# Interface mutations in a minibinder against a Desulfovibrionaceae metallophosphoesterase

The target was a metallophosphoesterase family protein from Desulfovibrionaceae.

Target sequence: MGEGAYWIGIGDIHDDTRAIDRLPGLAAAAGVVISGDLTVKGGAPAARAVIEAVRRHNAVILAQIGNMDKADVDSYLSGEGVNIHATGRVTPQGVGFFGCGWSTPTPFGTPSEAGEERIAAWLDAAHAAVAHCPHLVMVCHTPPYGTATDVVGGGTHVGSRAVRAFIERVQPAVCLTGHIHEARAVDAIGATTVVNPGALAGGGYARVTFDGRLLGAELLAFA

Starting minibinder sequence: MDSDDEEAFEEFAKLVRKLLEKDGNDEGSLSREDFEELKQKFPEYSFFFKYDPKTDRYKRIKI

Computed backbone of the complex, before any changes:
């Protein structure tokens, strides 16, 4: 197949800026995409440390908060011009990235949780920002219900039904997700490739490829 | 999730918070006795905790 561009997808960074320095291929990437959880219950200063760690390698960043990030991280990412939560960006290569941060509710009371209706509304708004683009990458901190990407313990699914329903309807080429650290996996919903790289400290990351015609995604590991 | 499921999850979350505050530890773990109470009342949500043989306690899943 032809030569093309790639993006590095990460999430569940949880303040681990040293792991960012170990990621291969950051400098040559077309950009870095962060699905959420830059921090562990941190605010903008903690998120800045993460963004600056990525910027040492690549200035092109798309990001959104996860459930573990405080609300001022969302404002910080917008102020940095990198936030894709509830919106999207079409890259110079013609790839539309659109995003939804936060997570669905947990019993643990993390900083940034929202109900399924709110998640659905955010996904619709984000998609609308790039709906004209034929090459779509969805970035969603919470995985869709019912794949390998949302499995915990003895096979129980904990993902979002709103996220699942959205993917079934829209069929983006790729869904980059996170949140469920133990569910490091690649799966599919129809033609959509769904990738959860797990926590960054565990050594997982995603690579999204685009050759000018086809988007692909793969789950990779680093030491 | 319908309103009955939401109510059950809210009650489960209240019990989780109560039990975790009782132990006061930062890792978010439960004793066997507390986990069994939670499992008895909310078997459908017990997967939010996973047995850790190193500590002989039940730790919340990482999310």
């Amino acid at each position: 197949m032809g030569e093309g561009a790639y993006w590095i997808g990460i999430g569940d960074i949880h303040d681990d800026t040293r792991a960012i320095d170990r990621l291969p291929g950051l400098a040559a990437a077309a950009g870095v995409v962060i699905s959420g959880d830059l921090t562990v219950k941190g605010g903008a200063p903690a998120a800045r440390a993460v963004i600056e760690a990525v910027r040492r390698h690549n200035a092109v960043i798309l990001a959104q908060i996860g459930n573990m990030d405080k609300a001022d991280v969302d404002s910080y990412l917008s102020g940095e011009g990198v936030n894709i939560h509830a919106t999207g960006r079409v890259t110079p290569q013609g790839v539309g990235f659109f995003g939804c941060g936060w997570s669905t509710p947990t019993p643990f009371g993390t900083p940034s949780e929202a109900g399924e209706e709110r998640i659905a509304a955010w996904l619709d708004a984000a998609h609308a920002a790039v709906a004209h683009c034929p090459h779509l990458v969805m970035v969603c901190h919470t995985p869709p219900y019912g794949t390998a990407t949302d499995v915990v313990g003895g096979g129980t699914h904990v993902g979002s039904r709103a996220v699942r329903a959205f993917i079934e309807r829209v069929q983006p080429a790729v869904c980059l997700t996170g949140h469920i650290h133990e569910a490091r996996a690649v799966d599919a919903i129809g033609a959509t490739t769904v990738v959860n790289p797990g926590a960054l400290a565990g050594g997982g990351y995603a690579r999204v490829t685009f050759d000018g015609r086809l988007l692909g995604a793969e789950l990779l590991a680093f030491a | 999730m319908d309103s009955d499921d939401e109510e059950a999850f809210e009650e489960f979350a209240k019990l989780v918070r109560k039990l975790l505050e009782k132990d006061g530890n930062d890792e978010g773990s439960l004793s066997r006795e507390d986990f069994e109470e939670l499992k008895q009342k909310f078997p459908e949500y017990s997967f939010f905790f996973k047995y850790d043989p190193k500590t002989d306690r039940y730790k919340r899943i990482k999310i």

All structures and outcomes described here were computed predictions rather than measurements.

1. The starting design served as the first reference, and the binder was mutated from K to Q at position 62. In a loop, K62 lay against target H181, and their backbones shared a hydrogen bond. The variant was predicted to be roughly affinity-preserving, and the reference was kept. Q62 made both contacts, probably because a main-chain hydrogen bond has no need of the lysine's charge.

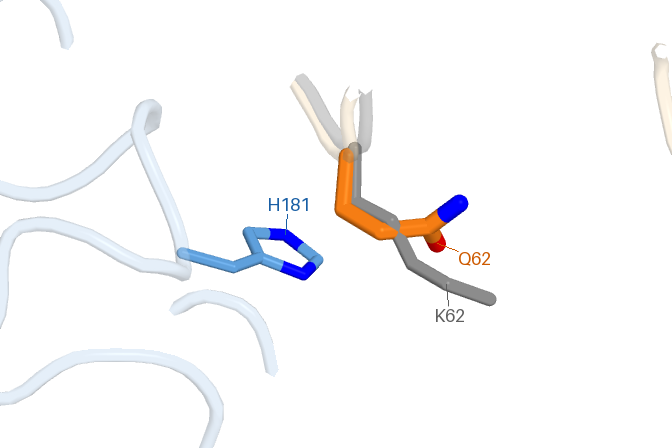
K to Q at binder position 62 beside target H181, with the old side chain gray, the new one orange and the target blue. Only one of the repeated predictions is pictured each time, with dashes for its possible hydrogen bonds; only those that persist from model to model count as bonds in the text.

2. This round combined F to R at position 48 with I to L at position 61, both in binder loops. F48 had rested on target P107 and F108, and I61 on target V152. Against the reference, the pair was predicted to leave a far poorer binder and was discarded. No reliable bound arrangement emerged. Placing a charge against a nonpolar patch seemed the likelier cause, although the round did not separate the mutations.

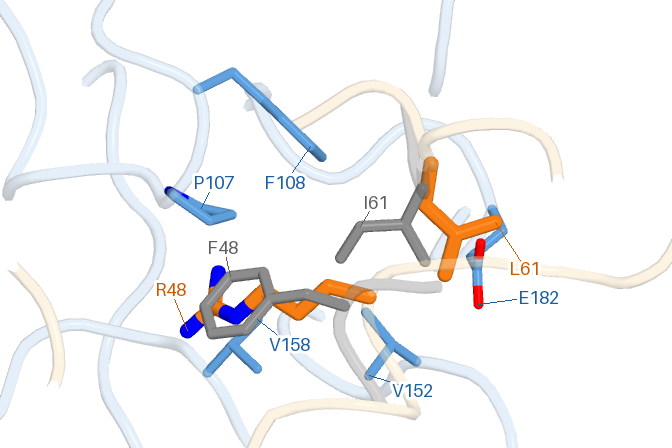
F to R at position 48 and I to L at position 61, with target P107, F108, V152, V158 and E182.

3. The binder's first helix received F to Y at position 9, where the phenylalanine lay across target P105, T106 and P107. In this mutant, predicted target binding was diminished, and the reference stood. Y9 only grazed the same residues. Tyrosine adds just a hydroxyl, so the bulk or polarity of that group probably kept the ring from settling against the target loop.

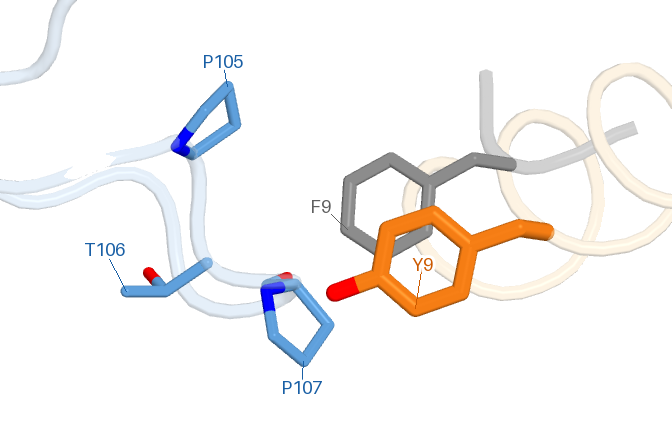
F to Y at position 9, with target P105, T106 and P107.

4. R to K at position 60 was paired with K to Y at position 62. Binder R60, on the second strand, touched target F108 near the similarly charged target K41, while K62 was hydrogen-bonded to target H181. Engineered into the reference, the mutations were predicted to loosen binding and were dropped. K60 behaved much as the arginine had, but Y62 lost the backbone bond and merely brushed target H179 and H181. The bulky ring may have displaced the binder's main chain.

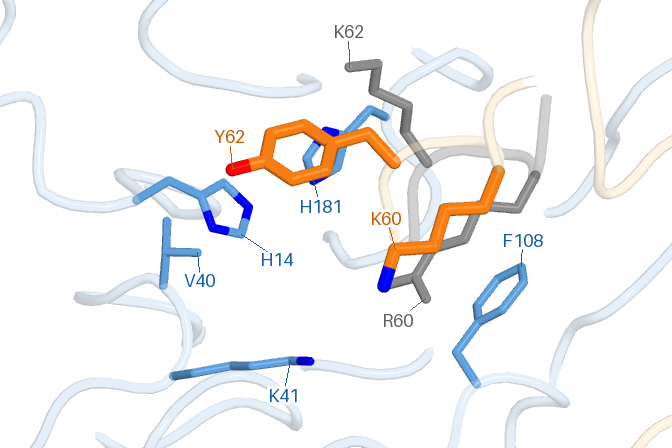
R to K at position 60 and K to Y at position 62, with target H14, V40, K41, F108 and H181.

5. The binder was given V to W at position 16 and F to N at position 47. V16, in the first helix, met target P107 and F108, and the loop residue F47 covered target V152, T156 and V158. When assessed, the variant was predicted to underperform the reference by a wide margin and was set aside. The complex could not be modelled with confidence. Crowding by tryptophan, loss of hydrophobic cover with asparagine, or both could have been responsible.

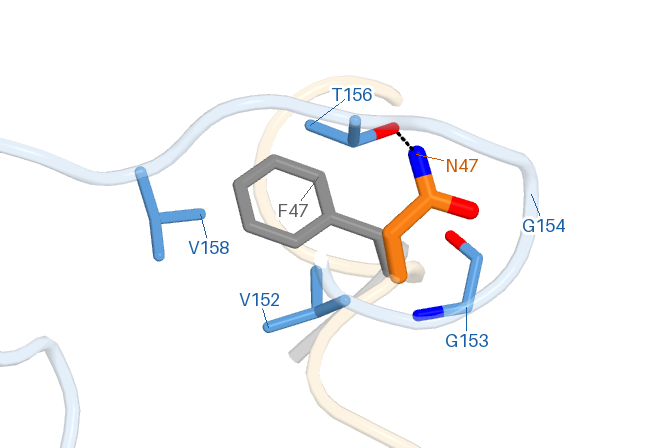
F to N at position 47, with target V152, G153, G154, T156 and V158.

6. A to M at position 13 accompanied I to E at position 63. Binder A13 faced target P107 from the first helix, and the terminal I63 sat among target T106, F108, H179 and I180. With these mutations, the predicted interaction was severely undermined, and neither was retained. The binder had no dependable placement on the target. Burying glutamate in place of isoleucine may have been costly, and methionine may have been too long for the alanine's space.

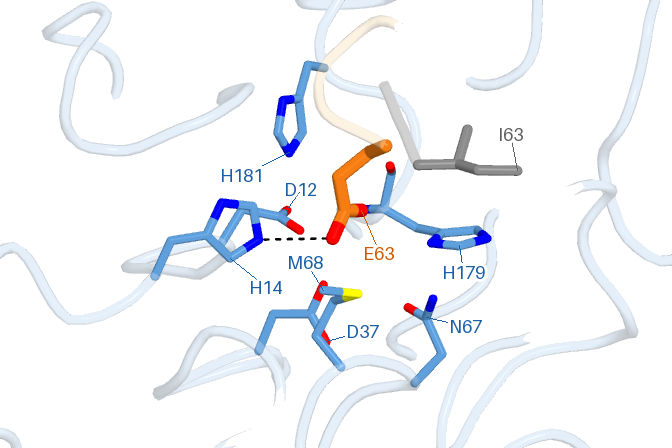
I to E at position 63, with target D12, H14, D37, N67, M68, H179 and H181.

7. The mutation was F to W at position 48, the binder loop site that leaned on target P107 and F108. The variant was predicted to be affinity-enhancing and became the reference. W48 kept both contacts and also reached target T106, while binder I63 lost its contact with target I180. The larger indole ring probably covered the target loop more fully while preserving the aromatic character suited to proline and phenylalanine.

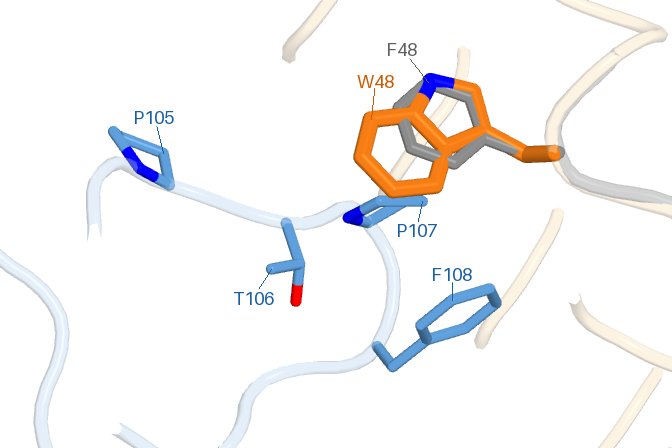
F to W at position 48, with target P105, T106, P107 and F108.

8. The reference, now carrying W48, received K to N at position 50 and K to E at position 62. Binder K50, on the first strand, had only glancing contact with target E182, and K62 adjoined target H181. The pair was predicted to leave an essentially unchanged binder and was not adopted. N50 skimmed target G153 and E182, and E62 retained the backbone bond and packing with H181. Neither lysine's charge appeared to contribute much.

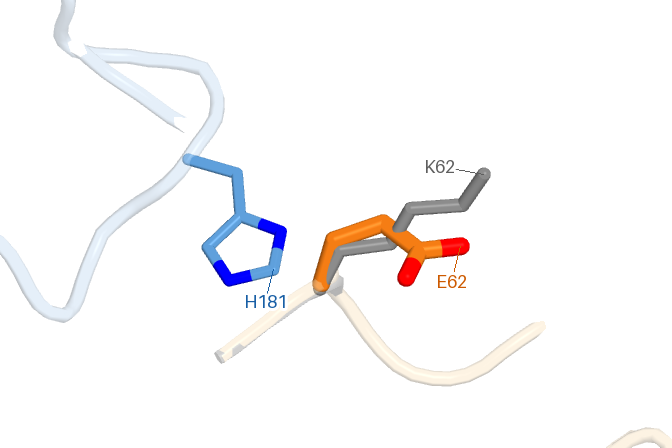
K to E at position 62, with target H181.

9. Neighbours in the binder's first helix were mutated, F to L at position 12 and A to M at position 13. Both had contacted target P107. The mutant's predicted binding was greatly diminished, and the reference was kept. L12 and M13 still touched P107, but binder V16 lost target F108, binder W48 replaced F47 against target V158, and binder R60 was no longer near target K41. These scattered changes suggested a shifted binder, perhaps wedged outward by methionine, although losing the aromatic ring could also have mattered.

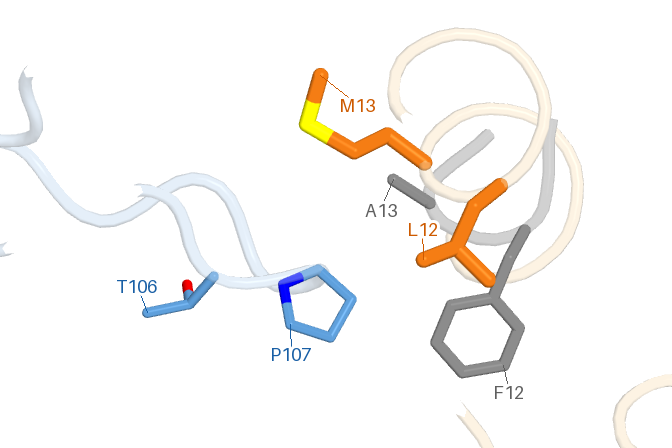
F to L at position 12 and A to M at position 13, with target T106 and P107.

10. F to I at position 9 was combined with I to Y at position 61. Binder F9 had spanned target P105, T106 and P107, and I61 had met target V152. Introduced into the reference, the mutations were predicted to loosen binding sharply and were rejected. No trustworthy model of the complex resulted. A branched side chain may have substituted poorly for the flat ring, or tyrosine may have fitted badly beside V152.

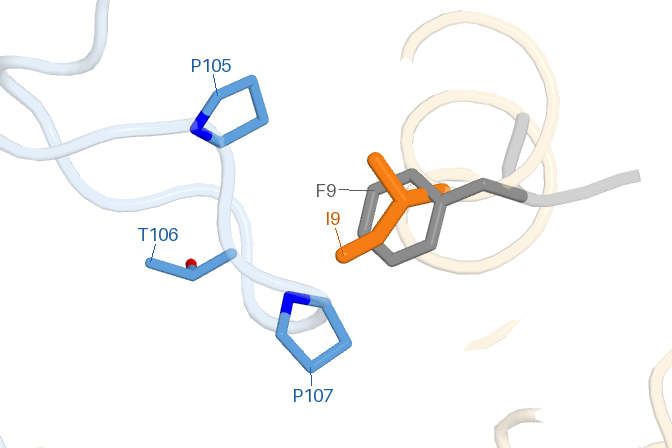
F to I at position 9, with target P105, T106 and P107.

11. This round introduced A to G at position 13 and K to R at position 50. Binder A13 had pressed against target P107, whereas K50 had scarcely reached target E182. On assessment, the variant was predicted to outperform the reference and replaced it. R50 formed a salt bridge with E182, G13 touched P107 only lightly, and binder W48 lost target T106. Arginine's longer reach offered a plausible explanation, and glycine may have given P107 more room, but neither mutation was tested alone.

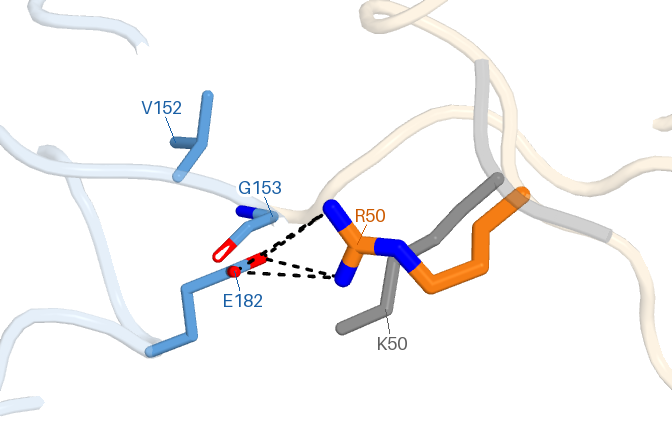
K to R at position 50, with target V152, G153 and E182.

12. K to Q at position 62 was made in the reference that now held G13, W48 and R50. The lysine still lay against target H181, bonded backbone to backbone. The predicted interaction was largely undisturbed by the mutation, and K62 stayed. Q62 preserved both contacts, again suggesting that the main chain mattered more here than charge. Binder R60 was no longer close to target K41, with no evident benefit.

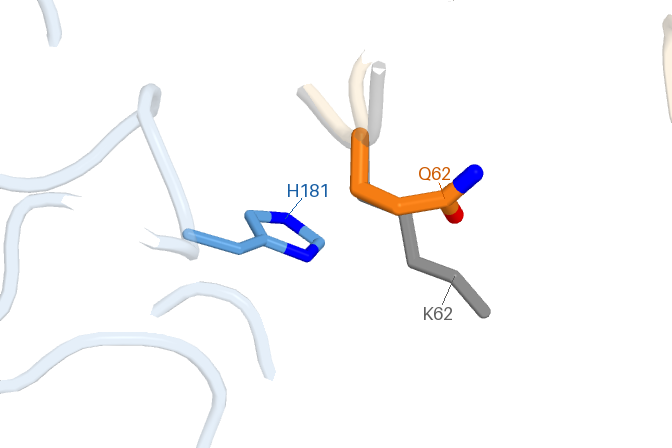
K to Q at position 62, with target H181.

13. W to Y at position 48 was paired with K to Q at position 62. Binder W48 had covered target P107 and F108, and K62 had engaged target H181. The variant was classed as about affinity-preserving in the predictions and was not carried forward. Both new residues kept those contacts, binder I63 regained target I180, and binder R60 ceased to neighbour target K41. Tyrosine apparently supplied enough aromatic surface to stand in for tryptophan.

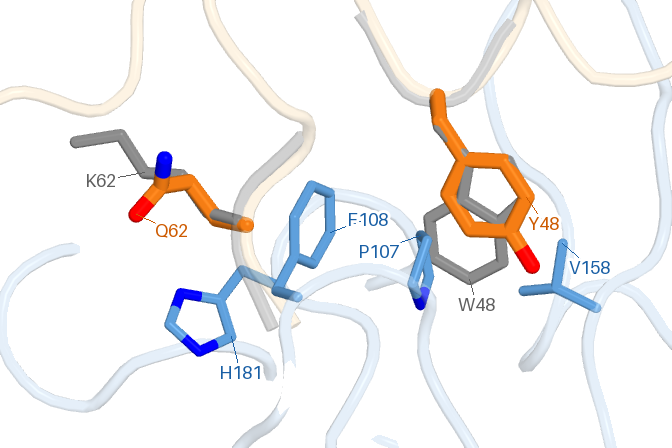
W to Y at position 48 and K to Q at position 62, with target P107, F108, V158 and H181.

14. R to K at position 60 was tested alone, replacing the binder arginine that lay on target F108 near target K41. Compared with the reference, which was retained, the mutation was expected to leave binding about unchanged. K60 maintained the F108 contact without approaching K41. This tolerance pointed to Y62 as the likelier source of the loss in round 4, although the reference had changed since then.

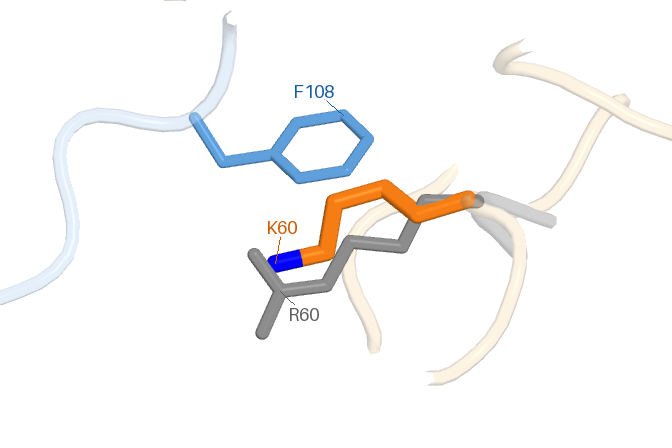
R to K at position 60, with target F108.

15. Q to S at position 40 accompanied W to Y at position 48. Q40, in the binder's second helix, had no persistent contact with the target, while W48 rested on target P107 and F108. The mutant's computed binding was more or less preserved, and the reference remained. S40 likewise found no lasting partner, and Y48 held both contacts. As in round 13, binder I63 gained target I180 and binder R60 parted from target K41. The result supported tyrosine as an alternative at position 48.

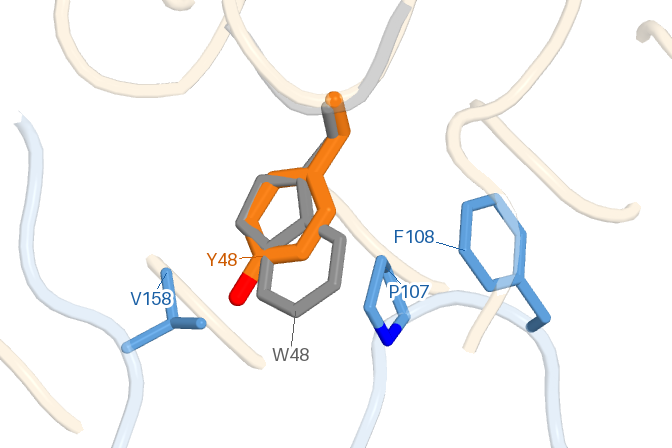
W to Y at position 48, with target P107, F108 and V158.

16. The binder received D to E at position 5, in the first helix, and S to T at position 31, in a loop. Neither original residue touched the target consistently. Built into the reference, the mutations were predicted to preserve binding at about the same level and were not kept. E5 and T31 also lacked stable contacts, which probably explained why these conservative exchanges mattered so little.

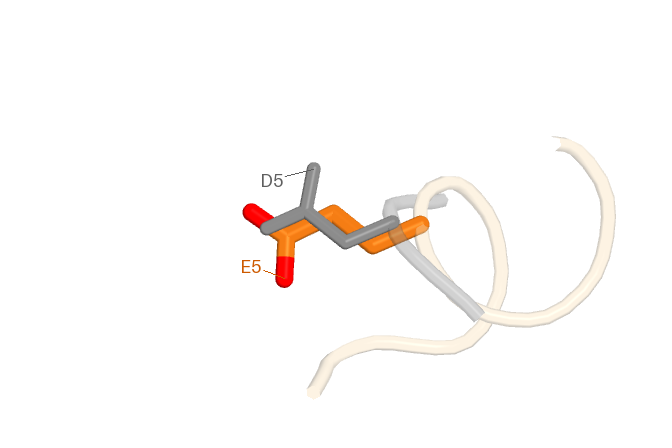
D to E at position 5, with no target residue near enough to be drawn.

17. W to Y at position 48 was combined with I to L at position 61. Binder W48 had contacted target P107 and F108, and I61 target V152. Once assessed, the variant was predicted to perform like the reference, which stayed in place. Y48 and L61 kept the same partners, and binder I63 again reached target I180. The tolerance of leucine here suggested that R48 had been the main liability in round 2.

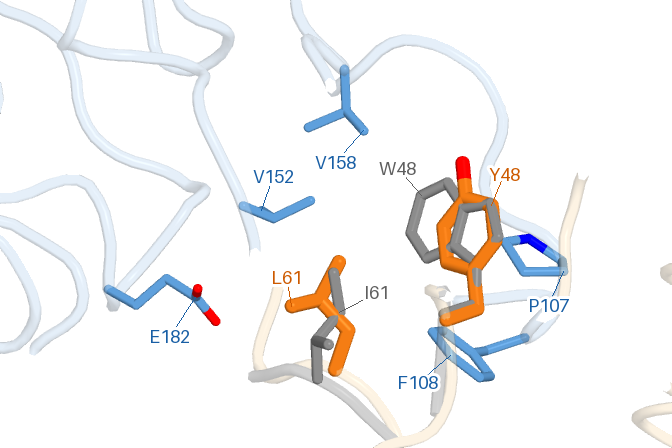
W to Y at position 48 and I to L at position 61, with target P107, F108, V152, V158 and E182.

18. The binder's first helix was mutated from G to D at position 13, where glycine had just brushed target P107. Owing to this mutation, the modelled interaction was heavily undermined, and G13 was kept. D13 itself made little contact with P107, but binder V16 and R17 both lost target F108, and R17 lost its hydrogen bond to the P107 backbone. Binder W48 gained target T106 and the I63 backbone bonded to target H181, evidently without compensating. A larger, charged group beside the proline probably disturbed the seating of the helix.

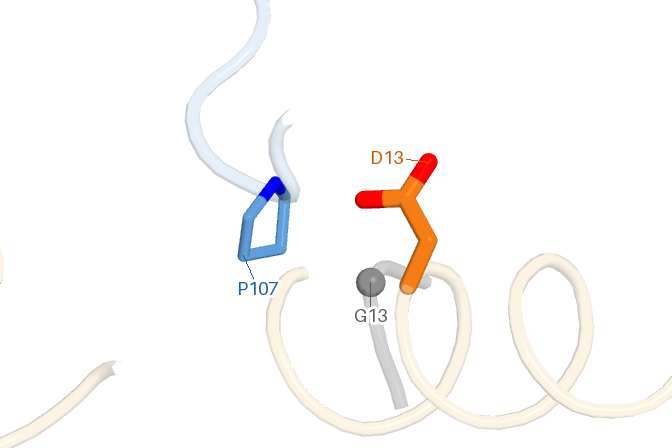
G to D at position 13, with target P107.

The best design overall was the reference established in round 11, carrying A to G at position 13, F to W at position 48 and K to R at position 50. It was predicted to bind far better than the starting design, and its interface was modelled with confidence.

Final minibinder sequence: MDSDDEEAFEEFGKLVRKLLEKDGNDEGSLSREDFEELKQKFPEYSFWFRYDPKTDRYKRIKI

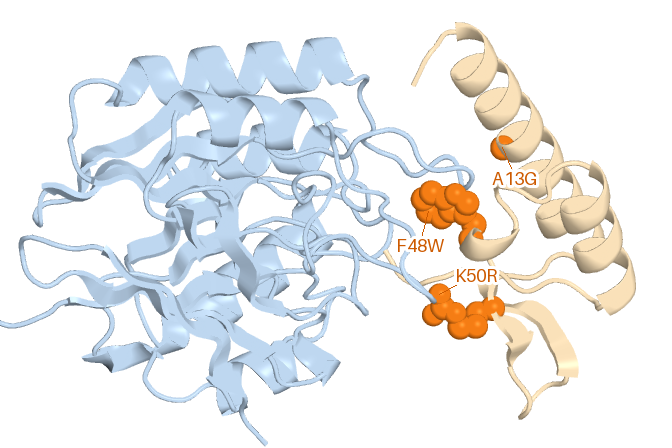
The whole final complex, with the target pale blue, the binder pale orange and the side chains that differ from the start as orange spheres.

The predictions favored a binder that enclosed the target loop from P105 to F108 in mostly aromatic and aliphatic side chains. Binder F9, F12, V16, W48, F49 and I63 supplied this surface, with R17 and R60 also lying against target F108 and R17 bonding to the backbone of target P107. Position 48 did best with a large aromatic residue: tryptophan improved on phenylalanine, and tyrosine matched tryptophan in paired mutations. Position 9 preferred phenylalanine, and position 13 suited a very small residue, glycine or alanine.

Beyond that loop, the favored design placed hydrophobic F47 and I61 on the target patch around V152, with leucine acceptable at position 61. Arginine at position 50 paired with target E182, although its benefit could not be separated from that of G13. Position 62 held its backbone bond to target H181 with lysine, glutamine or glutamate, and position 60 accepted either arginine or lysine.

The predictions argued directly against tyrosine at position 9 and aspartate at position 13, and by inference against methionine at 13, arginine at 48 and tyrosine at 62. Isoleucine at 9, leucine at 12, tryptophan at 16, asparagine at 47, tyrosine at 61 and glutamate at 63 appeared only in strongly disfavored pairs, so each remained suspect without being individually implicated. Overall, the predictions favored keeping the hydrophobic contacts intact and adding no charge beside target P107.